# Fitting a helical minibinder to a TfoX domain

How does a small helical protein grip a surface that is both oily and charged? This site on the TfoX N-terminal domain-containing protein mixes flexible methionines, phenylalanines and glycine backbone with lysines and arginines. A binder has to cover the nonpolar parts without leaving polar groups cut off from water and unpaired.

All structures and binding outcomes here are computed predictions, and none comes from an assay.

Target sequence: MAVDEAMLDVMRADLGLLPGLEEKRMFGGVAFMLGGHMVCGIGKDRAMYRVGKAREAEALEAGAEPMSFTGRRMGGMVELDAGAFEEEALRARLTAMALDHAASLPPKS

Starting binder, 74 residues in three helices: GEEERRRVIRRIRRGLLRFLDRITRDPRVNDEAYARLAFVARAFEDLVEEGASAAELERFHREQRREIERLMAQ

Folding the sequences together gives this model.
């Protein structure tokens, strides 16, 4: 139920100050939105990144895990558990992929 | 009891999968609906692991279904 506040602070630092970046409270976590599109988010004990379908395989090779629900993959979404989230190089790479994906989408007016 | 709870869990999981199918197939779906579904799916499984009752799970699902449908209508 509660979001991991320490992980949330780390994700805030990773994203830094970006014009148009918004935090949206979700049930069970916080999502970061840019131009109306999800970039990444923090839940109870994991981080989620929307890297997009085109770069999902690249993210998995880097060390992320696929996000699945009841055996069905949520395409374009990857996760890091709390341990993997401690790896700064991995976080930086996934953050960059997720920001690139959001930037590639038309803004929502 | 336990059997009722398991039956409720299975029904909700199927409902969430149908949402996933609708969202991924609908070219009008915005990313916020997809983001909410991702969080809802994860939060639901966390509630199941934490021992939430059938009634609590149904309430959670009913509330989150309304939010997802609202976002899909935008």
């Amino acid at each position: 139920m509660a979001v991991d506040e320490a992980m949330l602070d780390v994700m805030r630092a990773d994203l830094g100050l970006l014009p148009g970046l918004e935090e949206k409270r979700m049930f069970g976590g916080v999502a970061f939105m840019l131009g109306g599109h999800m970039v990444c988010g923090i839940g109870k004990d994991r981080a989620m990144y929307r890297v997009g379908k085109a770069r999902e395989a690249e993210a998995l090779e880097a060390g992320a895990e696929p996000m699945s629900f009841t055996g069905r993959r949520m395409g374009g979404m990857v996760e890091l558990d709390a341990g993997a989230f401690e790896e700064e190089a991995l976080r930086a790479r996934l953050t960059a992929m997720a920001l690139d994906h959001a930037a590639s989408l038309p803004p929502k007016s | 009891g336990e059997e009722e709870r398991r039956r409720v869990i299975r029904r909700i999981r199927r409902g969430l999968l149908r949402f996933l199918d609708r969202i991924t197939r609908d070219p009008r779906v915005n990313d916020e609906a997809y983001a909410r579904l991702a969080f809802v799916a994860r939060a639901f499984e966390d509630l199941v692991e934490e021992g939430a009752s059938a009634a609590e799970l149904e309430r959670f699902h009913r509330e989150q279904r309304r939010e997802i449908e609202r976002l899909m209508a935008q």

Each candidate makes a pair of swaps in the incumbent, the best binder so far, and is compared with it.

## Along the second helix

What happens with L17I in the binder's first helix and A35V in its second?

Result: Predicted binding is about the same, and the incumbent stays. Ile17 keeps leucine's contacts with target Phe69 and Thr70 but loses Arg72. Val35 reaches target Met26 as well as Met38, so small gains and losses may cancel.

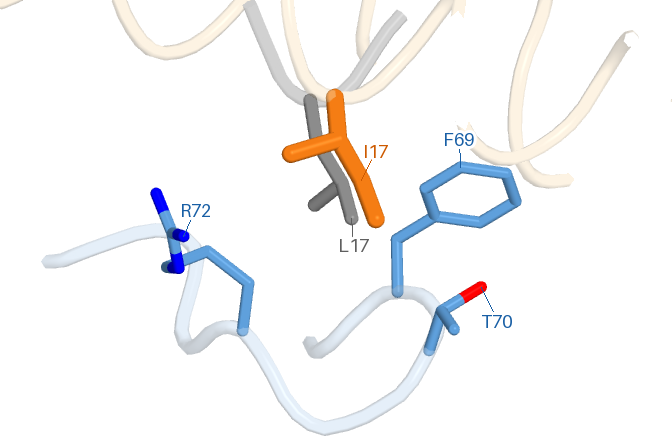
L17I beside target Phe69, Thr70 and Arg72, with the old side chain gray, the new one orange and target residues blue. Dashes in these pictures mark polar contacts in a single prediction; the description keeps to bonds found in a majority of the models.

How do D31E and E50G, at opposite ends of the second helix, fare?

Result: Predicted binding hardly moves, so neither is kept. Glu31 preserves the salt bridge to target Arg50, while Gly50 gives up one to target Lys44, which suggests that this second bridge is dispensable here.

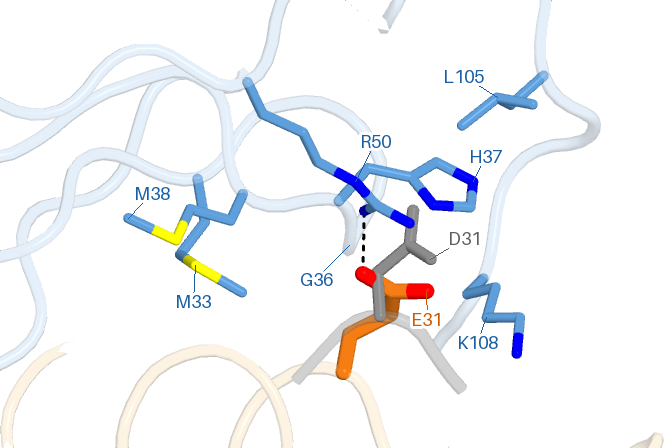
D31E near target His37, Arg50 and Lys108.

What about D31N and L37T in the same helix?

Result: The pair is predicted to impair binding and is dropped. Neutral Asn31 hydrogen-bonds to target Arg50 where aspartate makes a salt bridge, and the shorter Thr37 loses target Met74. Either loss could be responsible.

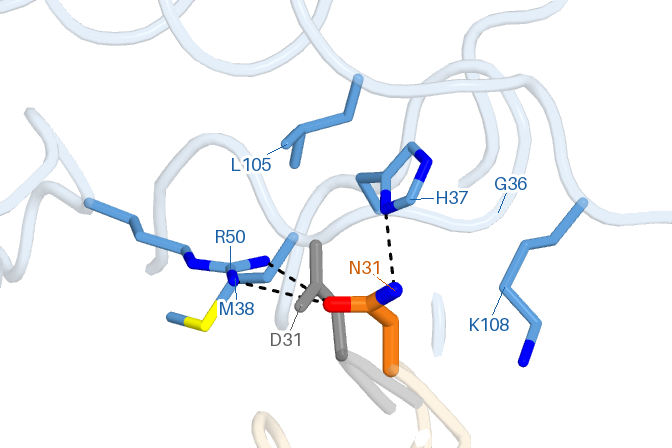
D31N near target His37 and Arg50.

Do Y34L and R36H, also in the second helix, make a difference?

Result: Predicted binding is essentially unchanged, and the incumbent holds. Leu34 still lies against target Met74 but lacks the hydroxyl to bond with the Gly75 backbone. His36 settles against target Met26, and binder Glu32 gains hydrogen bonds, perhaps compensating.

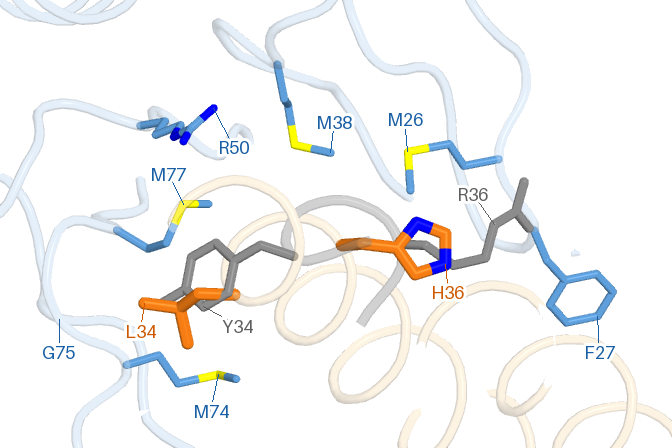
Y34L and R36H with target Met26, Met74 and Gly75.

## The target's Phe27 loop and neighboring strands

What follows from A43L in the second helix and E56Q in the third?

Result: This candidate is predicted to improve binding and becomes the incumbent. Ala43 only grazes target Phe27, whereas Leu43 reaches target Met26, Gly28 and Gly29. Glycines leave room for a larger side chain to lie against the backbone. With no stable contact at binder position 56 before or after, leucine is the likelier cause, though it is not tested alone.

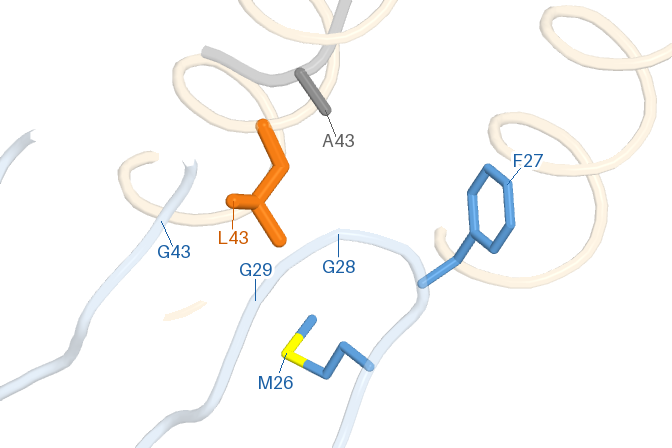
A43L beside target Met26, Gly28 and Gly29.

How does the second helix take A35I with L43Q?

Result: The swaps are predicted to impair binding greatly and are discarded. Ile35 trades target Arg50 for Met26, Met33 and Met38. Polar Gln43 leaves leucine's patch for target Met1 and Phe27, and the binder shifts on the surface. Crowding at 35 and lost nonpolar packing at 43 are both plausible causes.

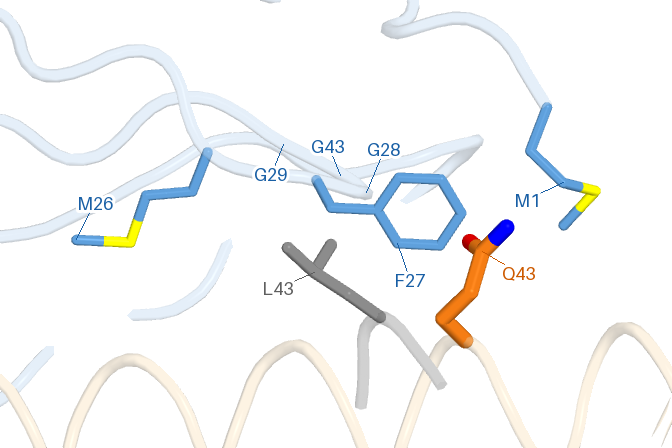
L43Q with target Met1, Met26 and Phe27.

And L47N in the second helix with R65A in the third?

Result: Binding is predicted to improve, and both swaps carry forward. Like leucine, Asn47 touches target Met1 and Phe27, but its amide also hydrogen-bonds to their backbones, which may suit this loop better. Binder position 65 has no lasting target contact in either form, so its contribution is unclear.

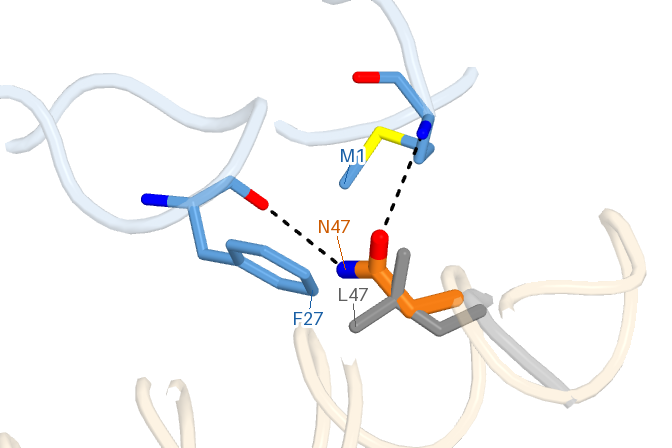
L47N beside target Met1 and Phe27.

## Around target Arg50 and Arg46

What do A35L and Q74D, the latter at the binder's tail, do?

Result: They are predicted to impair binding sharply, leaving the incumbent in place. Leu35 adds contact with target Met77, but nearby binder Asp31 and Glu32 lose hydrogen bonds to target Arg50 and Met38, as if the bulk displaces them. Asp74 also loses glutamine's hydrogen bond to target Lys108.

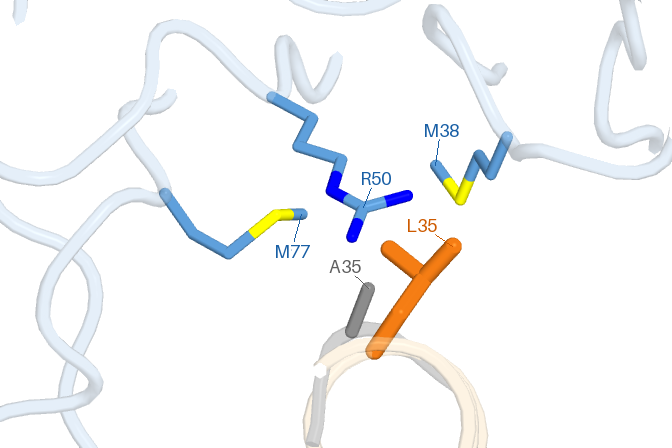
A35L among target Met38, Arg50 and Met77.

Where do E32D and D46L, both in the second helix, lead?

Result: Together they are predicted to improve binding, giving a new incumbent. Asp32 loses a hydrogen bond to the target Met38 backbone but pairs with Lys108 as well as Arg50. Leu46 leaves target Met1 and Lys44 to rest against Gly43 and Arg46, while binder Leu43 gains target Gly28 and Gly43. Better charge pairing, closer packing or both may outweigh the losses, which include binder Asn47's bond to target Met1.

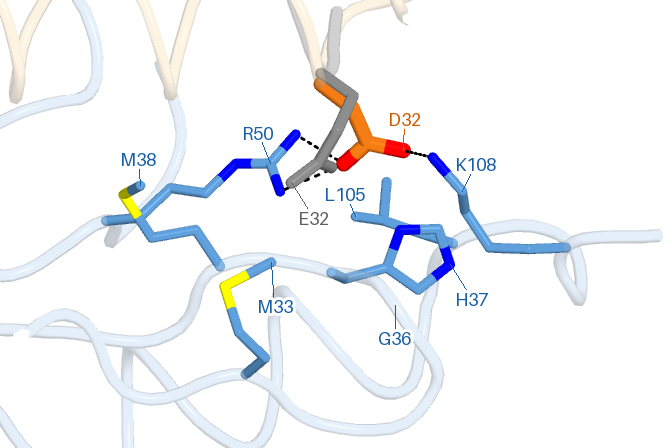
E32D near target His37, Arg50 and Lys108.

What if two second-helix alanines turn aromatic, through A35Y and A38F?

Result: This is predicted to impair binding severely, so the alanines stay. Tyr35 bonds to the target Gly75 backbone, and Phe38 reaches target Met67, Ser68 and Phe69. However, binder Tyr34 loses its own bond to Gly75, and Asp31 its backbone bond to target Arg50. The rings seem to win contacts at their neighbors' expense.

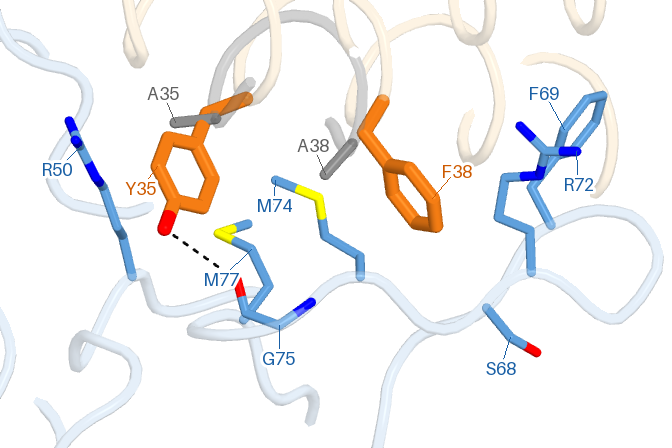
A35Y and A38F with target Arg50, Phe69, Met74 and Gly75.

How does L46F fare alongside the reversal Q56E?

Result: Predicted binding stays level, and neither is adopted. Phe46 covers target Gly43 and Arg46 as leucine does, adding Lys44, so either nonpolar shape seems acceptable. Binder position 56 now touches target Phe27 with or without a charge.

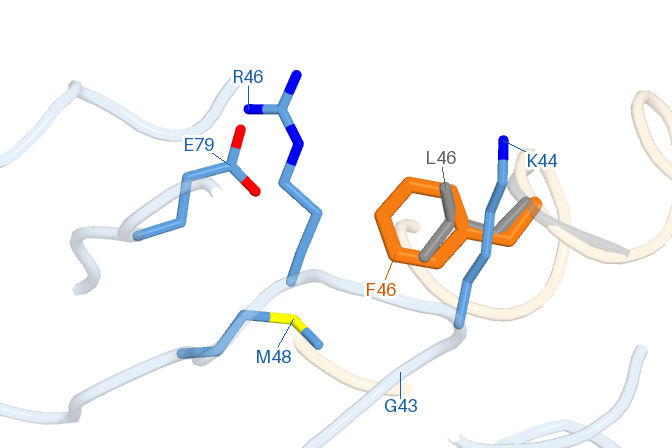
L46F beside target Gly43, Lys44 and Arg46.

## From target Phe69 across to Phe27

What comes of moving an arginine along the second helix, with A41R and R42A?

Result: The move is predicted to impair binding greatly and is rejected. Arg41 keeps contact with target Phe69 and bonds to the Serine 68 backbone, but Ala42 loses target Met67 and the salt bridge to Glu79. The binder's net charge is unchanged, so placement probably matters.

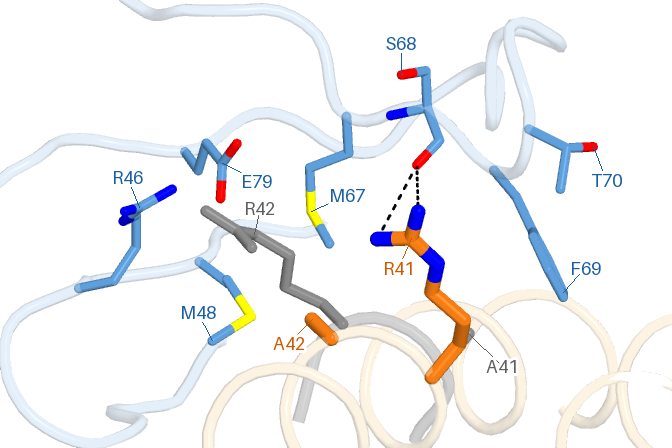
A41R and R42A near target Met67, Ser68, Phe69 and Glu79.

What about exchanging two of that helix's arginines for rings, R36F and R42Y?

Result: The exchange is predicted to impair binding, and the arginines remain. Phe36 retains target Lys24 and Met26 while removing a positive charge close to that lysine. Tyr42 likewise avoids repulsion from target Arg46, but loses Met48 and offers Glu79 a hydrogen bond in place of a salt bridge. That bridge may be worth more than the relief.

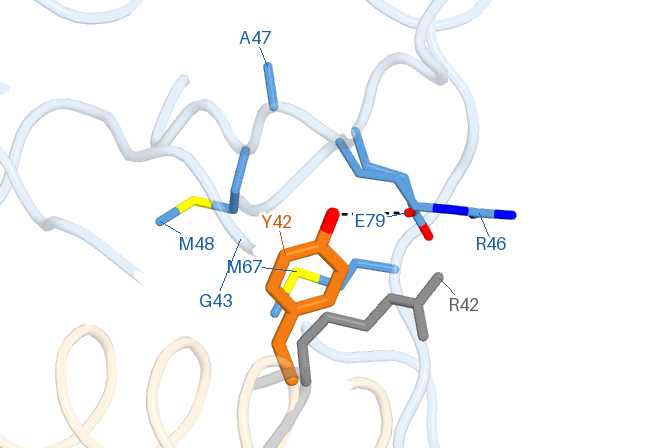
R42Y with target Arg46, Met48, Met67 and Glu79.

How does the reversal L46D play out with Q56V?

Result: This candidate is predicted to impair binding and is set aside. Asp46 returns to target Met1 and Lys44, and binder Leu43 loses target Gly28 and Gly43. That fits a nonpolar preference at 46, although Val56 also nearly lets go of target Phe27.

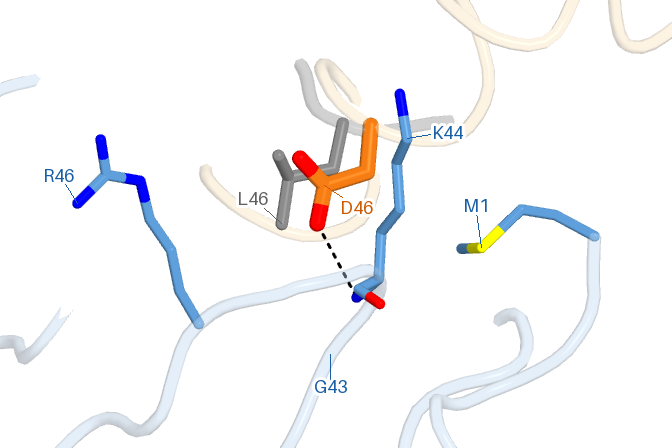
L46D near target Met1, Gly43, Lys44 and Arg46.

What do Y34E and A41M bring to the second helix?

Result: They are predicted to impair binding and are not kept. Glu34 forms a salt bridge with target Lys53 but abandons Met74 and Gly75, while Met41 adds target Met74 to its Phe69 contact. Since the earlier Leu34 is tolerated, packing from position 34 may matter more than its hydrogen bond.

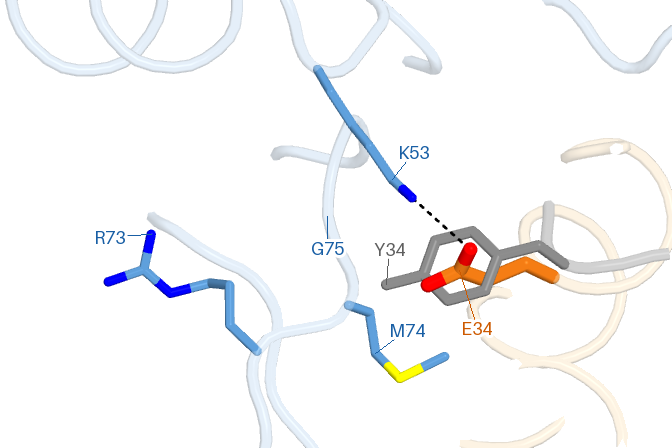
Y34E with target Lys53, Met74 and Gly75.

What is the effect of A41W with F60Y in the third helix?

Result: The pair is predicted to impair binding, and the incumbent stands. Trp41 and Tyr60 keep their respective target partners, Phe69 and Phe27. Yet binder Arg13, Leu16 and Leu17 all lose Phe69, suggesting that tryptophan crowds out the first helix.

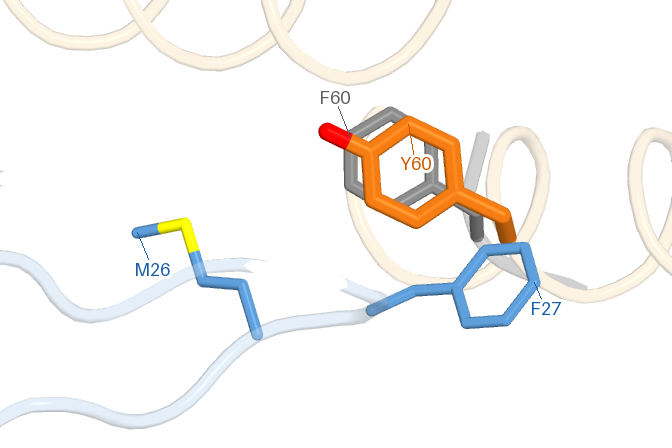
F60Y beside target Met26 and Phe27.

## The whole interface

The best design carries E32D, A43L, D46L, L47N, E56Q and R65A. Together they are predicted to improve binding greatly over the start, with a confidently modelled interface.

Final binder: GEEERRRVIRRIRRGLLRFLDRITRDPRVNDDAYARLAFVARLFELNVEEGASAAQLERFHREQAREIERLMAQ

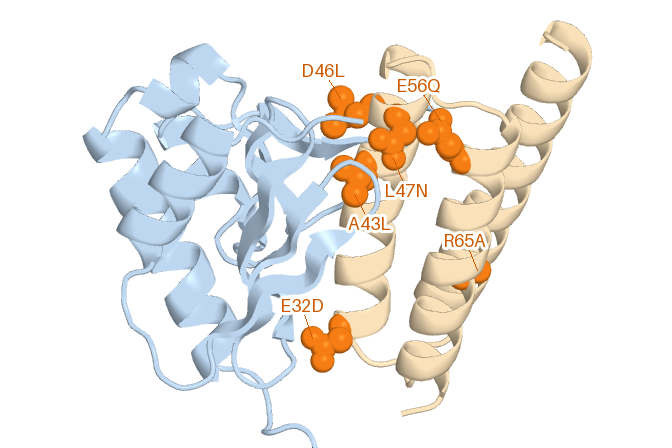
The final complex, with the target pale blue, the binder pale orange and side chains that differ from the start as orange spheres.

The predictions favor a binder whose second helix carries the interface. Its Phe39, never swapped, sits among target Met26, Met38 and Met48. Nearby, they favor leucine at binder position 43, leucine or phenylalanine at 46, an amide at 47 for the target Phe27 backbone, and tyrosine or leucine at 34 against target Met74. The first and third helices flank this core, covering target Phe69 and Phe27 respectively.

The favored charges have specific partners: acids at binder positions 31 and 32 face target Arg50, with Asp32 also reaching Lys108, and binder Arg42 pairs with target Glu79.

Because the swaps come in pairs, each single-position preference is an inference. Still, the predictions argue against removing binder Arg42, placing glutamine at 43 or acids at 34 and 46, and adding bulk at 35, 38 or 41. Valine is tolerated at 35, but otherwise those three positions look best left as alanine, even where a larger side chain would touch more of the target.